# Nanobody mutations at the interface with a CENP-V/GFA domain-containing protein

Target, a CENP-V/GFA domain-containing protein: MSNIGSCLCHKVKFSVPCEIKTVYHCHCSLCRKQTGTGANAATLVKENQFKWLMGKEYVATYKKETGFTSSFCNRCGSPVPNKINGTNYMWIPLGLLEQPFKPDLKLNFCIESKHDWVVLGDAHKNFAHLPELEEFLKFFE

Starting nanobody, numbered sequentially along the chain: QVQLVESGGGLVQAGGSLRLSCAASGSTLRNHEVGWYRQAPGKQRELVAAIIPGWNTNYADSVKGRFTLSRDNAKNTVYLQMNSLKPEDTAVYYCNVEEDPGYWGQGTQVTVSS

In silico complex, binder last:
């Protein structure tokens, strides 16, 4: 089954032709500012399990001096998938996925940095912090 | 209240090494973007190195291969190992954490003599 995602204006589309088993919410300040919400709700998939279907020319990327990147549709502003530099993983914003799915593992990271107005849903594991990149990626293998 | 205290600066001859430390209280550094910046007299502050949760460490081109950023989560401290120092590395080095709002330390002087 292929998972299809699209931005708000539908000009950017992508597919993830694999089962999405692990999802997470990250409450760190960068994730909150990237999304404009209380958390970044996402999954990671291997680059070879990701395909742009249309509208890649509408994808713009903001790059902080520190190396953080945020890709978005330049027509409607939706955060869209972007590669995590130095890895073979793509970051996938869950809100763009059009088909329902049921993950096996739901995680909360950086809950120590969560704003008080955020309501946490049920999750299998809650972490005060985000692990180092290598350990973080192991959740998505 | 977040406080960042830099240490480890000093005078060193060209080719030498120093290790800078940034110890934090009131903030858990592993949850945030943490960076080392430097400012030489009459120059603008520039990024040296940054570590971001869930991302790779990033270095300015001028220091790649010579400087290494690391973090000790148990001590809530970020380190900058500076090797093969050059006179142009002379500056006040500042630690920064990008929390809401961002916070800066008072800086530590690094002076590299030829």
């Amino acid at each position: 089954m292929s998972n299809i995602g699209s931005c708000l204006c539908h000009k950017v589309k992508f597919s993830v032709p694999c089962e999405i088993k692990t999802v997470y919410h990250c409450h760190c300040s960068l994730c909150r500012k990237q999304t404009g919400t209380g958390a970044n709700a996402a999954t990671l998939v291997k680059e070879n399990q990701f395909k742009w279907l249309m509208g890649k020319e509408y994808v713009a990327t903001y790059k902080k001096e520190t190396g953080f990147t945020s890709s978005f549709c330049n027509r409607c502003g939706s955060p869209v998938p972007n590669k995590i530099n130095g890895t073979n993983y793509m970051w996938i914003p869950l809100g763009l996925l059009e088909q329902p799915f049921k993950p096996d593992l739901k995680l909360n990271f950086c809950i120590e940095s969560k704003h008080d107005w955020v309501v946490l849903g049920d999750a299998h594991k809650n972490f005060a912090h985000l692990p180092e990149l290598e350990e973080f990626l192991k959740f998505f293998e | 209240q977040v406080q960042l205290v830099e240490s480890g600066g000093g005078l060193v001859q060209a080719g030498g090494s120093l290790r800078l430390s940034c110890a934090a209280s009131g903030s858990t550094l592993r949850n945030h973007e943490v960076g080392w910046y430097r400012q030489a007299p009459g120059k603008q502050r520039e990024l040296v190195a940054a570590i971001i949760p869930g991302w790779n460490t990033n270095y300015a081109d001028s220091v790649k291969g010579r400087f290494t950023l690391s973090r000790d989560n148990a001590k809530n401290t970020v380190y900058l190992q500076m090797n093969s120092l050059k006179p142009e590395d002379t500056a006040v080095y500042y630690c920064n954490v990008e929390e809401d709002p961002g916070y800066w330390g008072q800086g530590t002087q690094v002076t590299v003599s030829s």

All structures and outcomes described here are computed, not measured.

## CDR1 and the flanks of CDR2 and CDR3

In round 1, with p.Arg30Val and p.Asn31Gly, the nanobody is predicted to bind about as strongly as before. Both CDR1 positions lose their packing on target His129, and Asn31's hydrogen bonds to target Glu112 and His129 disappear. The pose shifts and the new residues' backbones bond to target Ser113, which may compensate. The starting design remains the incumbent.

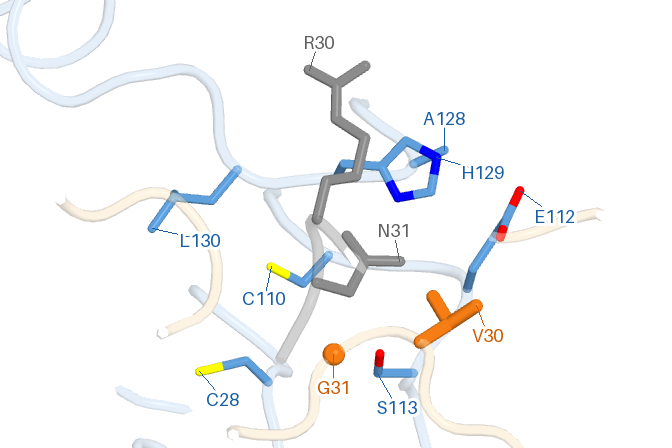
Mutations p.Arg30Val and p.Asn31Gly near target Glu112, Ser113 and His129, with old side chains gray, new ones orange and target residues blue. The close-ups each come from a single predicted structure, whose polar contacts are dashed; only those that persist from model to model count as bonds in the text.

For round 2, p.Asn56Ile with p.Glu99Lys, the forecast is little change. In CDR2, Ile56 cannot replace asparagine's hydrogen bond to the backbone of target Asn85. In CDR3, Glu99 only grazes target Ser29 and Lys99 finds no stable partner, so the charge reversal has little to disrupt. Neither mutation is kept.

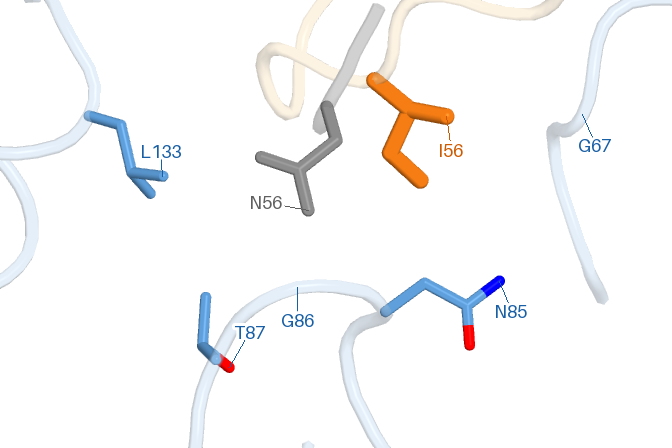
Mutation p.Asn56Ile near target Gly67 and Asn85.

Round 3 pairs p.Gly54Asn with p.Glu98Val, and the computed verdict is worse. Binder Gly54 lies lightly against a largely nonpolar target surface including Ile84, Leu130 and Phe136, whereas Asn54 brushes only Leu130. Val98 gains packing on target Thr66 but loses a backbone hydrogen bond to target Ser29. Either that loss or a poorly suited polar side chain at 54 could be responsible, and both mutations are dropped.

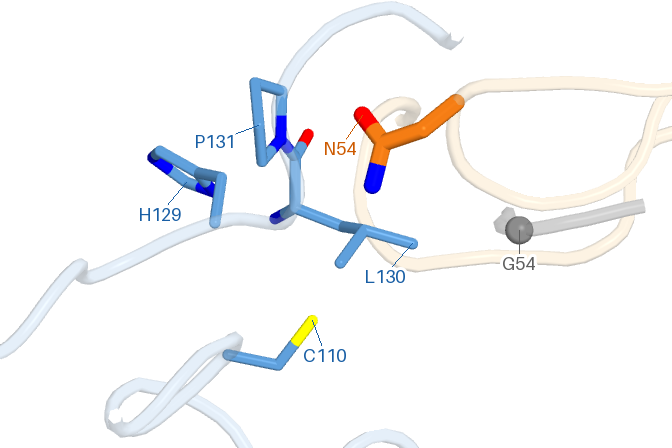
Mutation p.Gly54Asn near target His129, Leu130 and Pro131, with the old binder superimposed on the new pose.

## Position 53 and the surrounding loops

In round 4, p.Glu33Asn and p.Pro53Ile are expected to weaken binding. Binder Glu33 forms a salt bridge with target Lys64 and a hydrogen bond to Thr66, and the shorter, neutral asparagine makes neither. Ile53 adds target Cys28 to proline's contact with Leu130, but the lost polar interactions plausibly outweigh this. The incumbent stands.

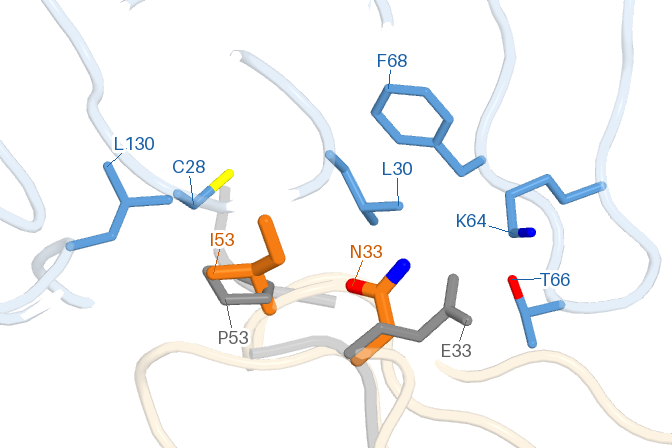
Mutations p.Glu33Asn and p.Pro53Ile among target Cys28, Lys64, Thr66 and Leu130.

According to the model, p.Pro53Phe and p.Asn56Leu in round 5 probably enhance recognition. Phe53 spans target Cys28, Leu30 and Leu130, a hydrophobic patch that proline only partly covers. Leu56 trades the hydrogen bond to target Asn85 for packing on Gly67. Meanwhile, binder Trp55 moves from target Phe68, Thr69 and Ile84 to Leu130, whose backbone gains hydrogen bonds from binder Arg30 and Asn31. Greater nonpolar burial is a likely explanation, and both mutations enter the incumbent.

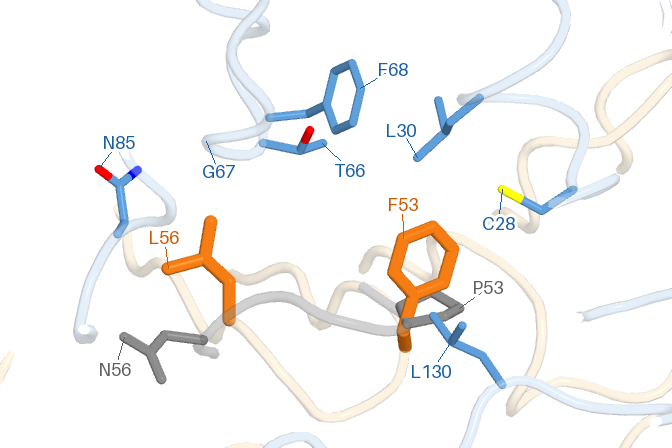
Mutations p.Pro53Phe and p.Asn56Leu beside target Cys28, Leu30, Gly67 and Leu130.

With p.Asn31Asp and p.Pro101Gly in round 6, the nanobody is predicted to bind more strongly. Asp31 keeps the hydrogen bonds to target His129 and Leu130 and adds packing on Cys110, although its bond to target Glu112 gives way to a close approach of like charges. Position 101 has no lasting contact either way, but glycine may let CDR3 relax: binder Asp100 gains backbone hydrogen bonds to target Ser29 and Lys33 while losing its Lys33 salt bridge. Both mutations are carried forward.

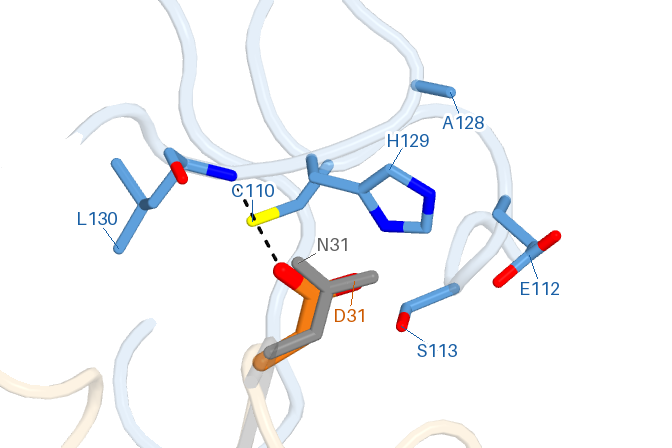
Mutation p.Asn31Asp beside target Cys110, Glu112, His129 and Leu130.

## The CDR2 face against target Thr66 and Leu130

For round 7, p.Ala50Phe with p.Ile52Val, the forecast is much weaker binding. Phe50 rests on target Thr66 just as alanine does, while the smaller Val52 loses isoleucine's packing on Thr66 and Phe68. Binder Asp100 also loses its backbone hydrogen bonds. Added bulk at 50 and reduced bulk at 52 may together spoil a close fit. The pair is discarded.

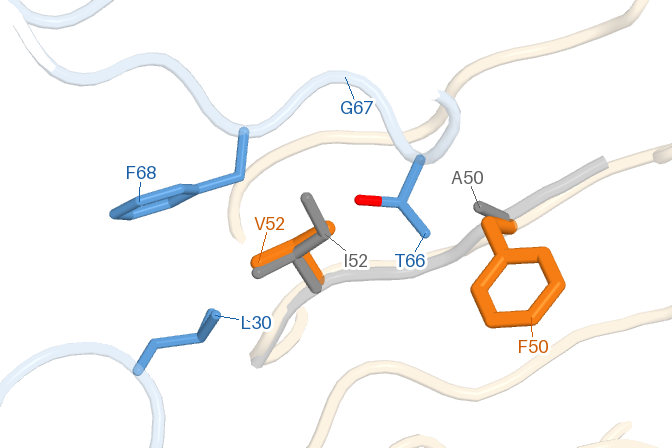
Mutations p.Ala50Phe and p.Ile52Val near target Leu30, Thr66 and Phe68.

Round 8 combines p.Phe53Leu and p.Leu56Ser, and the computed verdict is worse. Leu53 reaches the same target residues as phenylalanine, though with a smaller side chain, and Ser56 no longer packs on target Gly67. Binder Asp31 also leaves target Cys110. Reduced hydrophobic coverage is a reasonable inference, and the incumbent is retained.

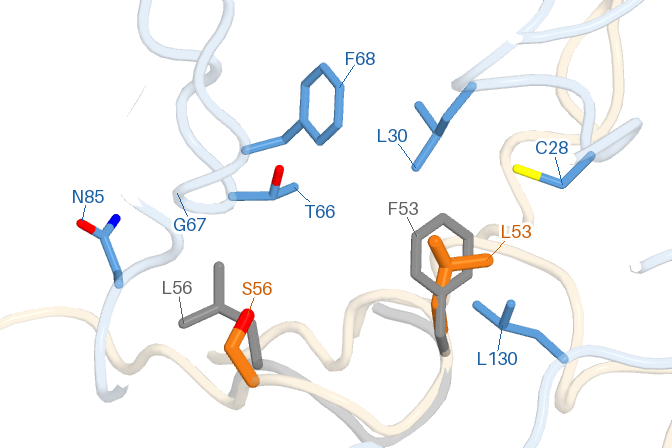
Mutations p.Phe53Leu and p.Leu56Ser near target Cys28, Leu30, Gly67 and Leu130.

In round 9, p.Ile52Leu and p.Phe53Met are expected to weaken binding. Leu52 preserves the contacts with target Thr66 and Phe68, but Met53 misses target Leu30, and binder Asp31 again leaves target Cys110. A flexible chain may fill this patch less well than a flat ring, although a cost from the changed branching at 52 cannot be excluded. Neither mutation is kept.

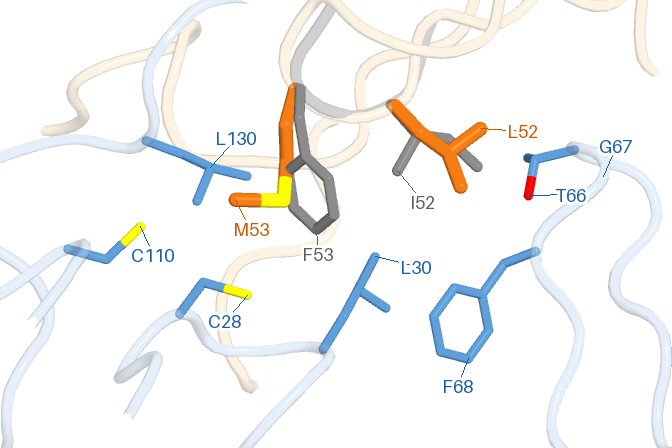
Mutations p.Ile52Leu and p.Phe53Met among target Leu30, Thr66, Phe68 and Leu130.

## Positions 31, 32 and 53

According to the model, p.Asp31Glu and p.His32Phe in round 10 probably impair recognition severely. Glu31 still bonds to target His129 and gains Ser113, but loses Cys110 and the Leu130 backbone while staying near the like-charged Glu112. Phe32, like histidine, only skims target Ser29 and Ser113. Binder Thr28 loses its bond to target Glu112 and binder Asp100 its backbone bonds, suggesting that the bulkier pair unsettles both loops. The incumbent is unchanged.

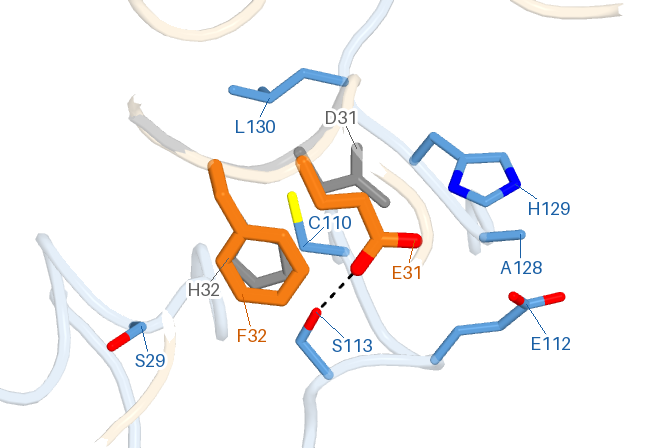
Mutations p.Asp31Glu and p.His32Phe near target Ser29, Glu112, Ser113 and His129.

With p.Asp31Asn and p.Phe53Pro in round 11, the nanobody is predicted to bind far less strongly. Asn31 regains its hydrogen bond to target Glu112 but loses Cys110 and Leu130, and Pro53 withdraws from target Cys28 and Leu30. Binder Arg30 and Leu56 also lose their hold on target Leu130 and Gly67, respectively. Leu56 and Gly101 thus appear insufficient without the residues gained at 31 and 53, and the reversions are rejected.

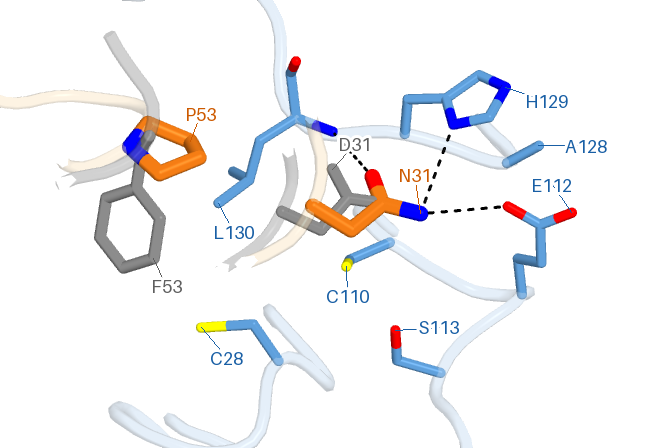
Mutations p.Asp31Asn and p.Phe53Pro near target Cys28, Cys110, Glu112 and Leu130.

For round 12, p.His32Asn with p.Phe53Trp, the forecast is better binding. Trp53 retains target Cys28, Leu30 and Leu130 and extends to Cys31 and Phe68, while Asn32 remains marginal, just brushing target Ser29. The broader indole ring is the more evident explanation, though its effect is not isolated. Both mutations join the incumbent.

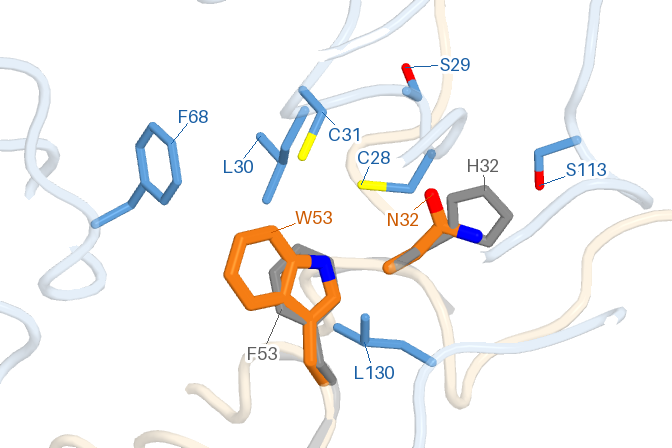
Mutations p.His32Asn and p.Phe53Trp among target Cys28, Ser29, Leu30, Cys31, Phe68 and Leu130.

Round 13 introduces p.Arg30Lys and p.Trp53His, and the computed verdict is worse. Lys30 keeps the hydrogen bond to the target Leu130 backbone but lacks arginine's packing on His129. His53 loses target Leu30, Cys31 and Phe68, suggesting that a small polar ring is inadequate for this patch. The pair is dropped.

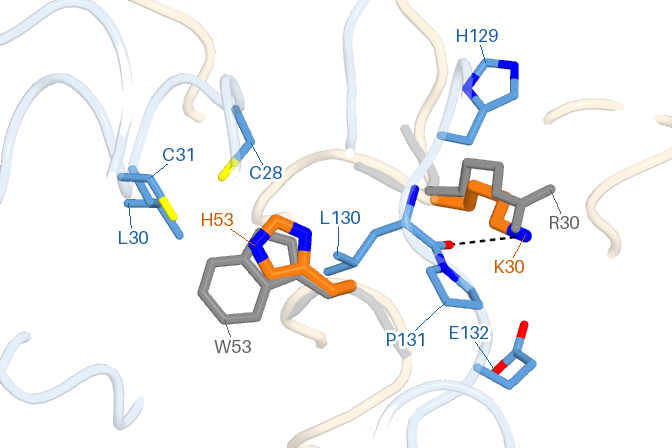
Mutations p.Arg30Lys and p.Trp53His near target Cys28, Leu30, His129 and Leu130.

## Charged and polar contacts in CDR1 and CDR3

In round 14, p.Arg30Asn and p.Asp100Ser are expected to weaken binding. Asn30, like lysine, bonds to target Leu130 without packing on His129. Ser100 gives up aspartate's salt bridge with target Arg32 and its hydrogen bonds to Ser29 and Lys33. Binder Glu98 picks up contacts with target Ser29, Leu30 and Lys33, apparently without making up the deficit. The incumbent stands.

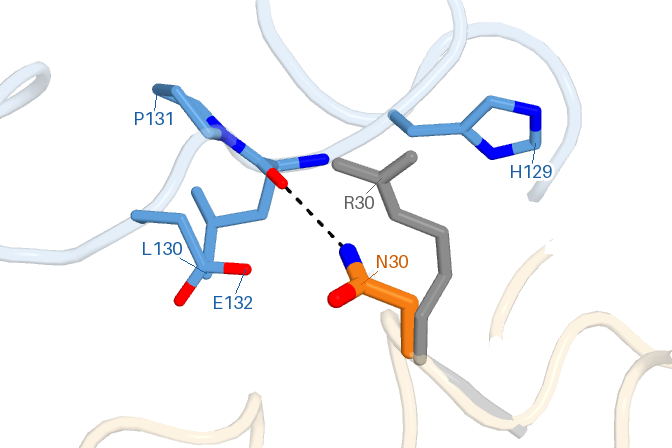
Mutation p.Arg30Asn near target His129 and Leu130.

According to the model, p.Thr28Lys and p.Asp100Met in round 15 probably impair recognition. Lys28 packs on target Glu112 and His129 but loses threonine's hydrogen bond to Glu112 and forms no salt bridge, despite the complementary charge. Met100 disengages, consistent with this basic target surface preferring an acidic partner, and a new salt bridge from binder Glu98 to target Lys33 does not rescue the design. Neither mutation is kept.

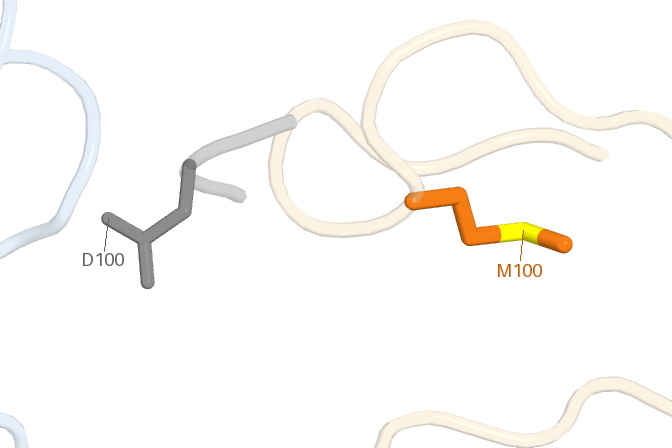
Mutation p.Asp100Met, with the old binder superimposed on the new pose and no target residue near enough to draw.

With p.Glu33Ala and p.Ile52Phe in round 16, the nanobody is predicted to bind far less strongly. Ala33 loses the salt bridge with target Lys64 and the hydrogen bond to Thr66. Phe52 keeps target Phe68 but shifts from Thr66 to Gly67, which binder Leu56 vacates. Both positions therefore release target Thr66, a plausible reason for the large decline. The incumbent is retained.

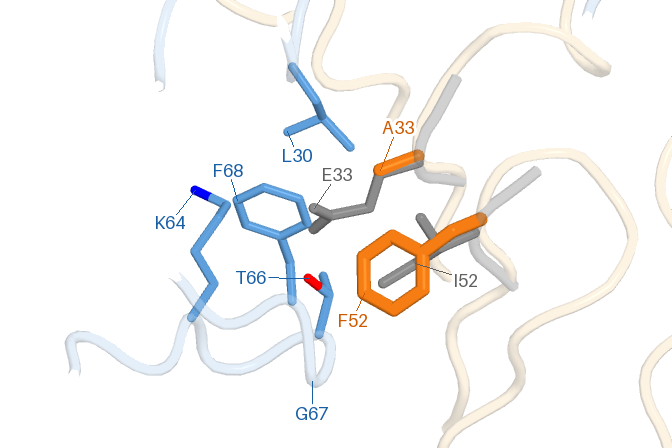
Mutations p.Glu33Ala and p.Ile52Phe near target Lys64, Thr66, Gly67 and Phe68.

## The resulting interface

The best design is the incumbent from round 12, differing from the start by p.Asn31Asp, p.His32Asn, p.Pro53Trp, p.Asn56Leu and p.Pro101Gly. It is predicted to bind far better than the starting nanobody, and its interface is modelled with confidence.

Final sequence: QVQLVESGGGLVQAGGSLRLSCAASGSTLRDNEVGWYRQAPGKQRELVAAIIWGWLTNYADSVKGRFTLSRDNAKNTVYLQMNSLKPEDTAVYYCNVEEDGGYWGQGTQVTVSS

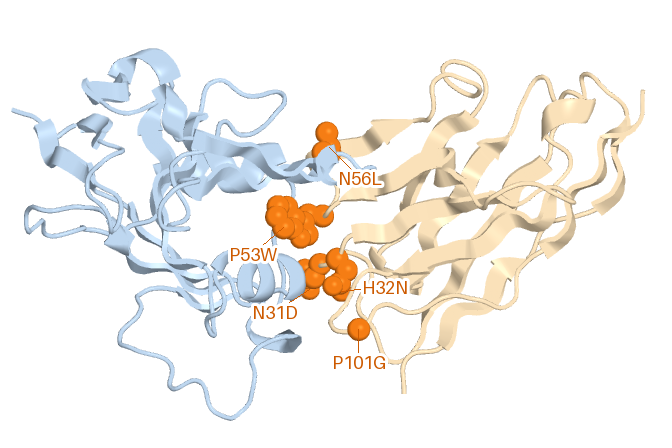
The whole final complex, with the target pale blue, the binder pale orange and side chains that differ from the start as orange spheres.

The predictions favor a hydrophobic CDR2 core bordered by polar contacts, although paired mutations make each residue's share an inference. Binder position 53 is best served by a large aromatic, with tryptophan covering target Cys28, Leu30, Cys31, Phe68 and Leu130. Around it, binder Ala50 and Ile52 fit against target Thr66, and Leu56 covers target Gly67. Binder Trp55, never varied, lies along target Leu130, Leu133 and Phe136.

At the border, the predictions favor acidic side chains at binder 33, facing target Lys64, and at binder 100, facing target Arg32. Binder Thr28, Arg30 and the short acidic Asp31 surround target His129, while framework Arg71, also unvaried, pairs with target Glu132. Designs fare worse when they replace the large ring at 53 with something smaller, remove the charge at 33 or 100, shorten 30, alter the fit at 50 and 52, or enlarge 31 and 32 together.